# Reading a minibinder interface on archaemetzincin, one substitution at a time

The starting design is a 65-residue minibinder that lays two helices against a loop-rich surface of its target, archaemetzincin from Desulfurococcaceae. All structures and outcomes described here are computed predictions, and none comes from an experiment.

Target sequence: MTRIILVPLTSYGVLEYLDALSEAIREAFEKSGVRVELTTWSEVVKPPIKCFSWERRQYLANCVADYLHSTIRLAGVDDDTVILGIGYLDGFEEDFNFIFGLALKNTRTAVVFTKRLKPEFYGQPPDFNLYFERLVKECVHELGHLAGLDHCITPGCVMNYSNDILGVDSKSRFFCEKCSLAIKHYMSSTK

Starting binder: GFADLPPPQQNLRAADLIQMIDYGDYSAAGRARLEAMFEELIIIIMARWAENARRRRLGLPTDDD

Here is the predicted structure of the unmutated complex.
Amino acid sequence: MTRIILVPLTSYGVLEYLDALSEAIREAFEKSGVRVELTTWSEVVKPPIKCFSWERRQYLANCVADYLHSTIRLAGVDDDTVILGIGYLDGFEEDFNFIFGLALKNTRTAVVFTKRLKPEFYGQPPDFNLYFERLVKECVHELGHLAGLDHCITPGCVMNYSNDILGVDSKSRFFCEKCSLAIKHYMSSTK
Amino acid sequence: GFADLPPPQQNLRAADLIQMIDYGDYSAAGRARLEAMFEELIIIIMARWAENARRRRLGLPTDDD
Repeated sequence: MTRIILVPLTSYGVLEYLDALSEAIREAFEKSGVRVELTTWSEVVKPPIKCFSWERRQYLANCVADYLHSTIRLAGVDDDTVILGIGYLDGFEEDFNFIFGLALKNTRTAVVFTKRLKPEFYGQPPDFNLYFERLVKECVHELGHLAGLDHCITPGCVMNYSNDILGVDSKSRFFCEKCSLAIKHYMSSTK
Repeated sequence: GFADLPPPQQNLRAADLIQMIDYGDYSAAGRARLEAMFEELIIIIMARWAENARRRRLGLPTDDD
């Protein structure tokens, strides 16, 4: 059974949702016939300021993911456990003005940046249900990459590539049938 | 001031200030004060990083980032 540790990267905007987010992620994988074990890290792992770009006012995603990986592994978490960091941050990567998340398969570590998932970022009123749906979609998407999936073109699949919020809102939190079969194969061969 | 903090504390304080600015519900004047504090602190941090980078290029010992 695949173990996943959810790690808060910020005190703001994350801690109150972690349990509900864990359950929604578990349900999305269970709908694909895959059981996962989720636990929550007990401390906030704040990204180091060296990952922050002054010009952009954004965090470099691979820098954050590498720091998270090193911190959690040094604390004694084995290499087979998947690490998912979630924080109220704005992220970018080389050649991208921003990203919602990044998965590093070699380290079994992913990060999700929630600032641009909030309706308020787009000048809209607060909407918890919309924000939470977006969180689940992005988390499941990045975990799908760590499970071995590439981007998918099946309409509505959570593995659809989404480079803006409209793309995120246009897909579901669930894997399509093809992606579900693939993750069952990948994850059963590692158990 | 900020220059008297050890490097790890400077780094943590800067990260906290960015979160306060981005997430906090402050007045415009309050945000301006936080931005001024962050600008002061980041100048100190960047100067230390630039000196460490220069020293690494020359094969010299460096302090903490």

On binder helix 1, Asn11 and Ala14 rest against the target's Ile49, and Ile18 meets the target's Phe52. The binder's Gln19 contacts target Thr10 and Tyr12 and hydrogen-bonds to the backbone of target Tyr88, while the binder's Tyr23 lies against target Tyr12, Gly13 and Tyr88. Binder Asp16 and Asp22 form salt bridges with target Lys46 and Lys115, respectively.

On binder helix 2, Glu35 pairs with the target's Arg57. Binder Phe38, Ile42 and Trp49 gather around target Trp54, with Phe38 also reaching target Phe52, and Trp49 reaching target Ile49 and Lys50.

Each round makes one substitution in the baseline, meaning the best binder so far.

## Round 1: M20G

M20G, in helix 1, underperforms the starting design in silico. Met20 only grazes the target's Tyr12, yet with glycine there the model cannot place the binder reliably. So light a contact hardly explains the result, and glycine's tendency to loosen helices may matter more. Methionine stays.

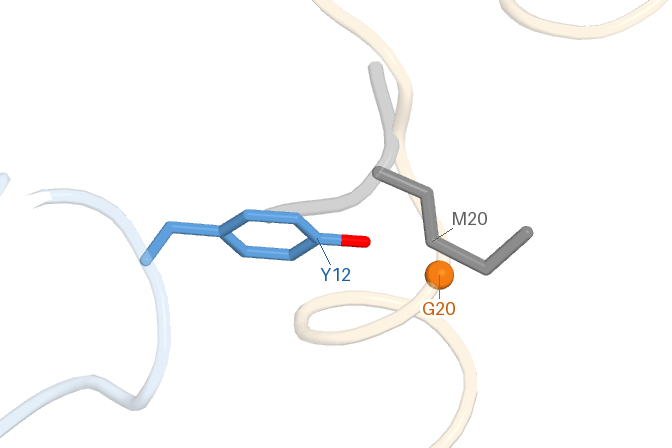
M20G is shown near target Tyr12, with the variant laid onto the earlier pose, the old side chain gray, the new residue orange and the target's residues blue. Each close-up shows one of several predicted models, with close polar atoms joined by dashes; a bond that most other predictions lack is treated as absent in the text.

## Round 2: M46Q

Predicted affinity is higher with M46Q, in helix 2. Methionine and glutamine both just brush the target's Trp54, and elsewhere binder Gln19 loses its hydrogen bond to the backbone of target Tyr88. The contacts do not account for the gain, though a polar amide may suit a position so lightly engaged. M46Q joins the baseline.

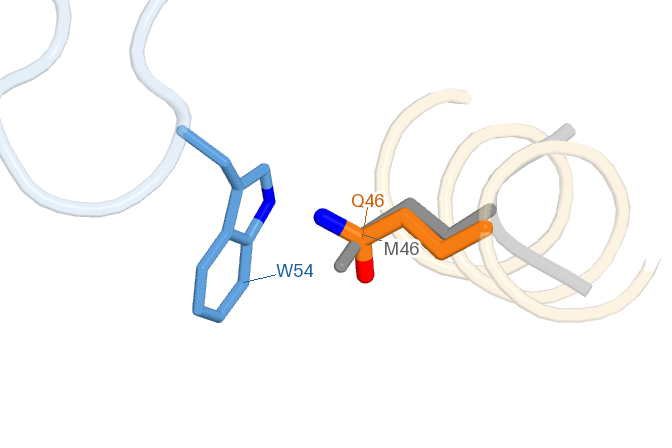
M46Q is shown beside the target's Trp54.

## Round 3: Y23W

With Y23W, the design is far less likely to bind, by the model. Tyr23 on helix 1 fits against target Tyr12, Gly13 and Tyr88, whereas the tryptophan variant finds no dependable placement. The indole may have the wrong shape for this spot, and it also lacks tyrosine's hydroxyl. The baseline is unchanged.

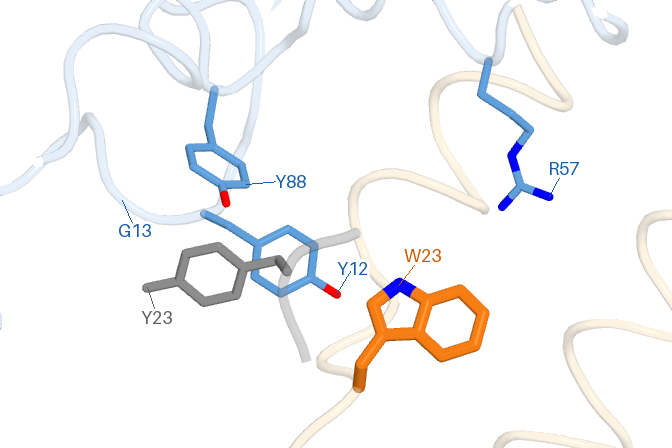
Y23W is overlaid on the earlier pose, with target Tyr12, Gly13, Arg57 and Tyr88.

## Round 4: Y23F

Y23F underperforms the baseline by a wide margin in silico. Phenylalanine keeps the ring that lies against target Tyr12, Gly13 and Tyr88, but the model no longer settles on a binding mode. Since only the hydroxyl is removed, a polar tip seems to matter here, even though no hydrogen bond is identified for it. Tyr23 is retained.

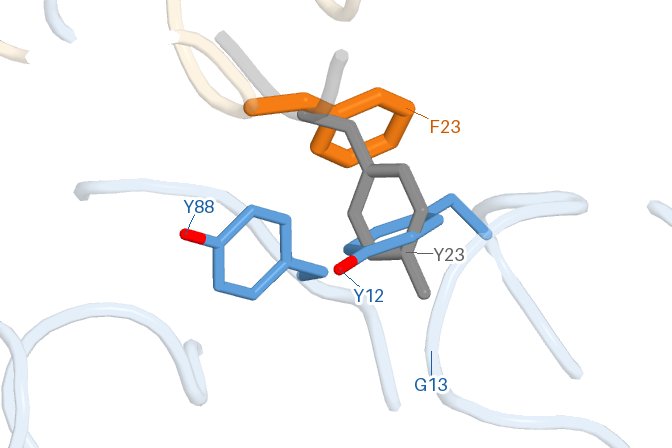
Y23F appears with the target's Tyr12, Gly13 and Tyr88.

## Round 5: Q19R

Q19R, in helix 1, is predicted to destabilize the complex severely. In the baseline, Gln19 leans on target Tyr12; with arginine, the binder's position becomes uncertain. A longer, positively charged side chain may be hard to accommodate so close to the target's loops. The substitution is dropped.

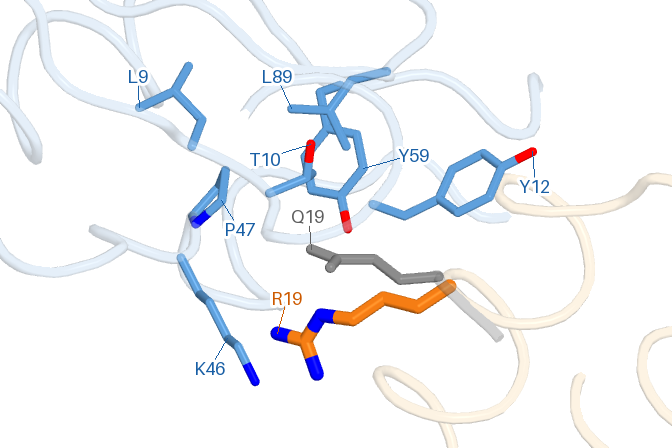
Q19R is drawn among target residues including Thr10, Tyr12, Lys46 and Leu89.

## Round 6: A15L

A15L lowers predicted affinity. Ala15 on helix 1 sits at the very edge of contact with target Pro47, Ile49 and Tyr59. Leucine engages only Ile49 of these, while binder Phe38 picks up a contact with target Arg57. The branched side chain may add bulk without matching the surface beneath it, and the baseline keeps alanine.

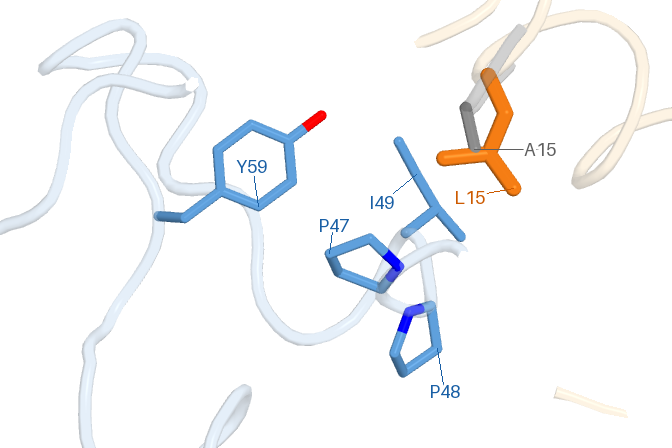
A15L is shown with target Pro47, Pro48, Ile49 and Tyr59.

## Round 7: D22T

D22T is predicted to be very harmful. Asp22 on helix 1 forms a salt bridge with target Lys115, and the threonine variant has no trustworthy docked arrangement. Threonine is neutral and branches close to the backbone, so it probably gives up the charge pair while also suiting the helix poorly. Asp22 remains.

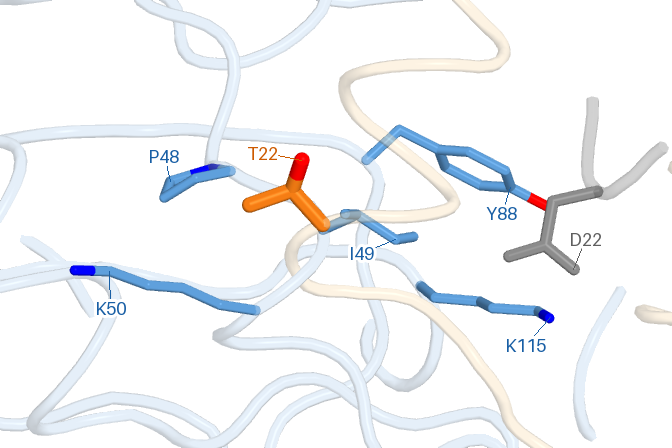
D22T is superimposed on the earlier pose, with target residues including Ile49, Tyr88 and Lys115.

## Round 8: W49Q

Predicted affinity is much lower with W49Q. In the baseline, the binder's Trp49 on helix 2 covers the target's Ile49 and Lys50, and without it the model cannot dock the binder with confidence. An indole offers a broad face to both isoleucine and the hydrocarbon stem of lysine, which glutamine presumably cannot replace. Tryptophan is kept.

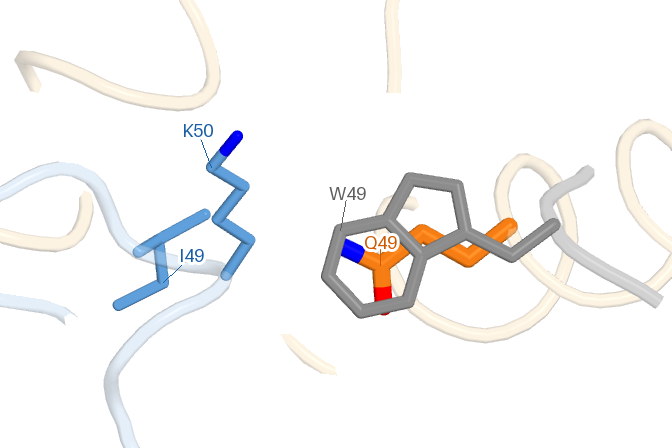
The binder's W49Q is shown next to the target's Ile49 and Lys50.

## Round 9: D22E

By the model, D22E makes binding far less likely. Glutamate preserves the charge that Asp22 presents to target Lys115, yet no convincing pose emerges. Taken with D22T, this suggests that the position needs a carboxylate at a particular reach, and that one extra methylene is too much. The baseline holds.

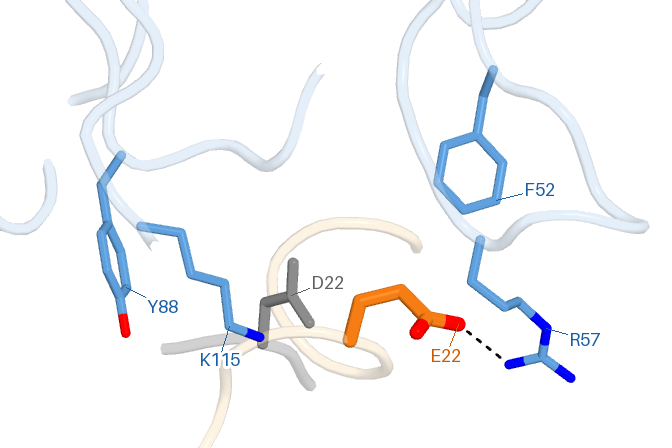
D22E appears with target Phe52, Arg57, Tyr88 and Lys115.

## Round 10: A15F

A15F outperforms the baseline in silico. Where alanine scarcely reaches the target, phenylalanine nestles against target Lys46, Pro47, Tyr59 and Leu89. Binder Gln19 regains its hydrogen bond to the backbone of target Tyr88, and binder Asp22 gains a backbone hydrogen bond with that same tyrosine.

Aromatic rings pack well against proline and tyrosine. Given the leucine result, the benefit probably comes from the ring's reach and flat shape more than from hydrophobicity alone. A15F is carried forward.

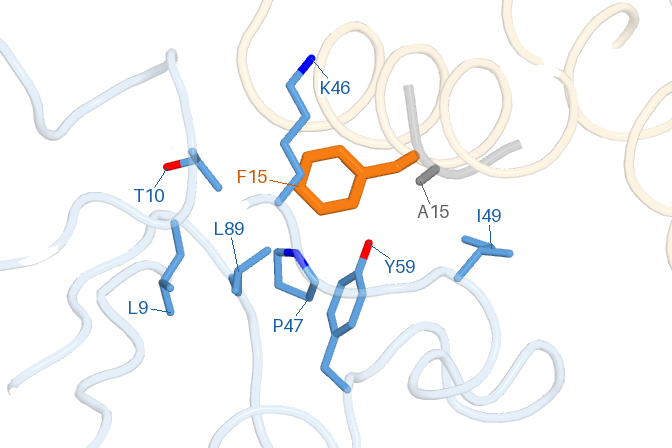
A15F is drawn among target residues including Lys46, Pro47, Tyr59 and Leu89.

## Round 11: I42R

I42R, in helix 2, is predicted to stabilize the complex. Both side chains lie against target Trp54, so no new partner explains the improvement. Arginine can run its long stem along an indole and set its charge near the ring face, which may be the advantage. Arg42 enters the baseline.

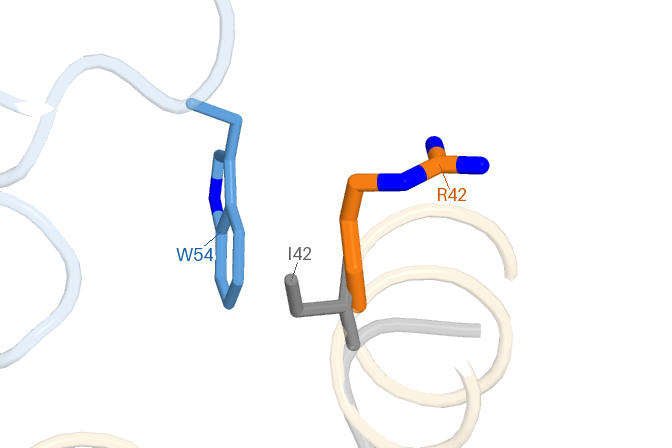
I42R is shown against the target's Trp54.

## Round 12: R42N

R42N is predicted to be harmful. Asparagine still touches target Trp54, but binder Ile45, Gln46 and Trp49, which all meet that ring in the current baseline, lose hold of it. The longer arginine may therefore help seat this whole stretch of helix 2, and it stays.

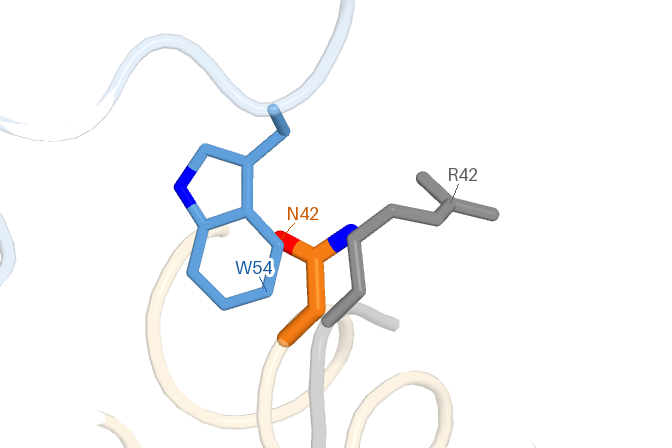
R42N appears alongside target Trp54.

## Round 13: F15L

F15L underperforms heavily in silico. Phenylalanine's contacts with target Lys46, Pro47, Tyr59 and Leu89 disappear, and the binder adopts a different pose in which leucine meets target Tyr12 and Tyr88. Leucine has now fallen short in two backgrounds, and the shift suggests that the ring helps fix where helix 1 sits. Phe15 is retained.

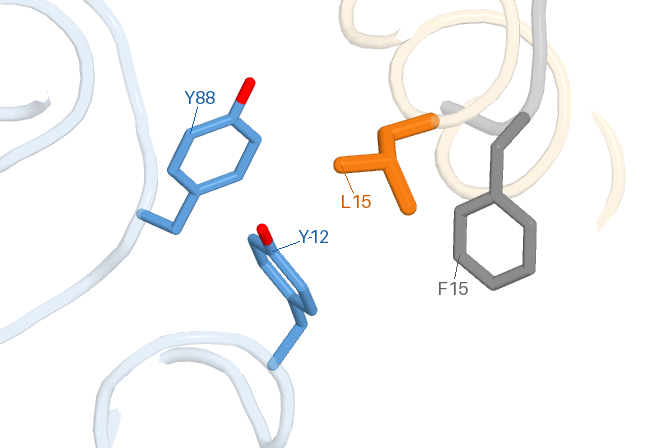
F15L is shown with target Tyr12 and Tyr88, with the old binder laid onto the new pose.

## Round 14: Q19S

With Q19S, the design is more likely to bind, by the model. Serine keeps the contact with target Tyr12 but gives up glutamine's contact with target Thr10 and its hydrogen bond to the backbone of target Tyr88. Those losses do not explain a gain. One reading, consistent with Q19R, is that space is tight and a small residue lets the helix settle more comfortably. Ser19 joins the baseline.

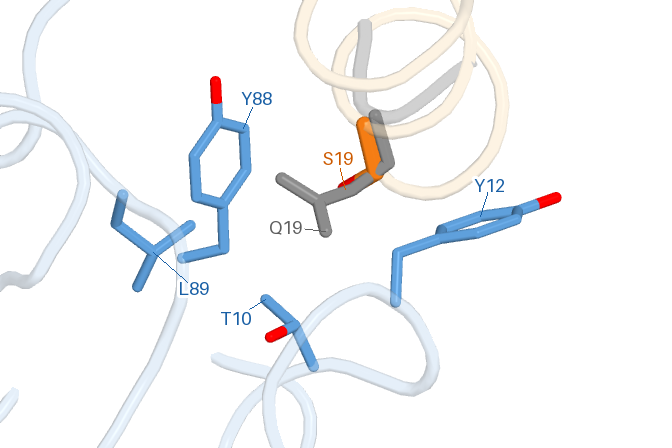
Q19S is drawn with target Thr10, Tyr12, Tyr88 and Leu89.

## Round 15: E35Q

Predicted affinity is lower with E35Q, in helix 2. Glu35 forms a salt bridge with target Arg57, which glutamine only skims. The two side chains are nearly the same size, so the missing negative charge is the likely cause. Glutamate stays.

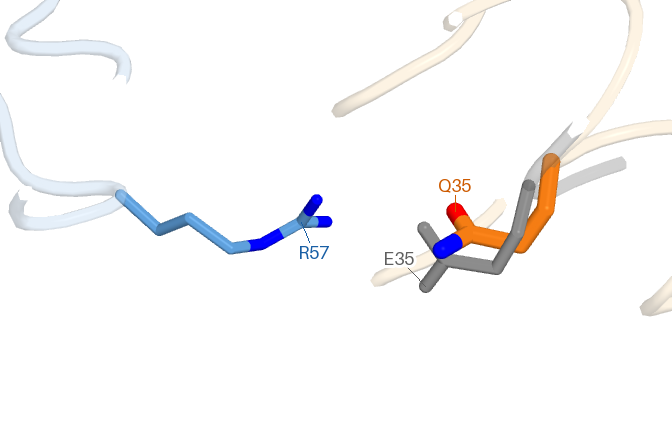
E35Q is shown near the target's Arg57.

## Round 16: Y23E

Y23E is predicted to be harmless, performing about level with the baseline. Glutamate still contacts target Tyr12 and Tyr88, though not Gly13. Binder Ser19 and Met20 lose their packing against target Tyr12, and binder Asp22 loses its backbone hydrogen bond with target Tyr88.

Glutamate and tyrosine both end in polar oxygen, which phenylalanine and tryptophan lack, and that may explain the tolerance. However, those aromatics were tried on an earlier baseline, and the present one may simply be more forgiving. With no clear gain, Tyr23 is kept.

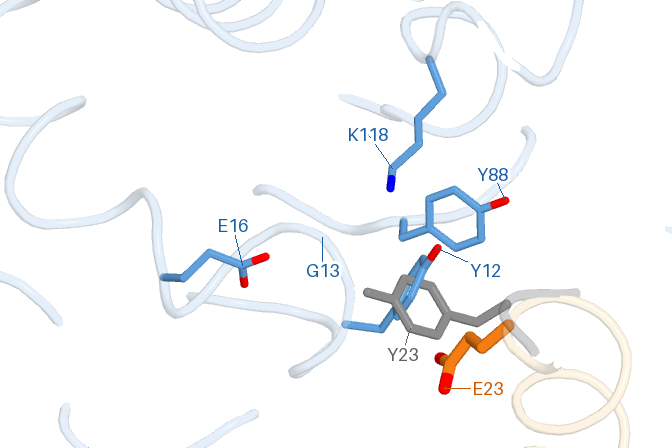
Y23E appears with target Tyr12, Gly13, Glu16, Tyr88 and Lys118.

## The resulting design: A15F, Q19S, I42R and M46Q

The best design of the series carries these four substitutions and far outperforms the start in silico, with a confidently predicted interface.

Final binder: GFADLPPPQQNLRAFDLISMIDYGDYSAAGRARLEAMFEELRIIIQARWAENARRRRLGLPTDDD

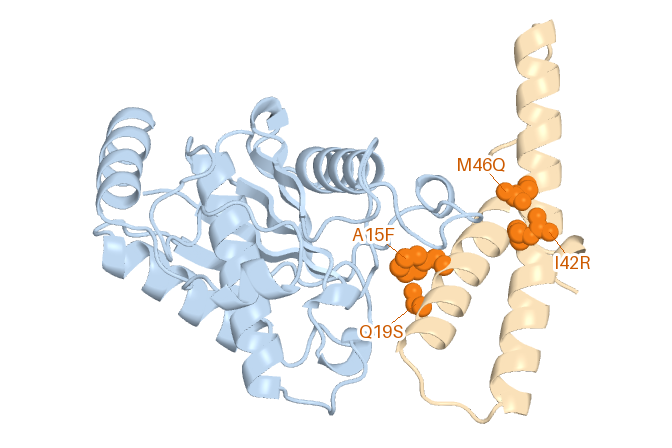
The whole final complex is shown with the target pale blue, the binder pale orange and the side chains that differ from the start as orange spheres.

## What this target wants from a binder

On binder helix 1, the predictions favor phenylalanine at position 15, reaching target Lys46, Pro47, Tyr59 and Leu89, and a small residue such as serine at 19. Position 22 does best with aspartate facing target Lys115. Position 23 appears to want an oxygen-tipped side chain, either tyrosine or, in the final background, glutamate. Binder Asn11, Ala14, Asp16 and Ile18 also sit in the modelled interface, but their preferences are untested.

On binder helix 2, the predictions favor a negative charge at 35 for target Arg57 and tryptophan at 49 over target Ile49 and Lys50. Around target Trp54, they prefer arginine at 42 and glutamine at 46, alongside the binder's unvaried Phe38 and Ile45.

The choices the model argues against are leucine at 15, arginine at 19, glycine at 20, threonine or glutamate at 22, phenylalanine or tryptophan at 23, asparagine at 42, and glutamine at 35 or 49. Conservative-looking swaps deserve particular care at 22 and 23, where a single added methylene or missing hydroxyl carries a large predicted cost.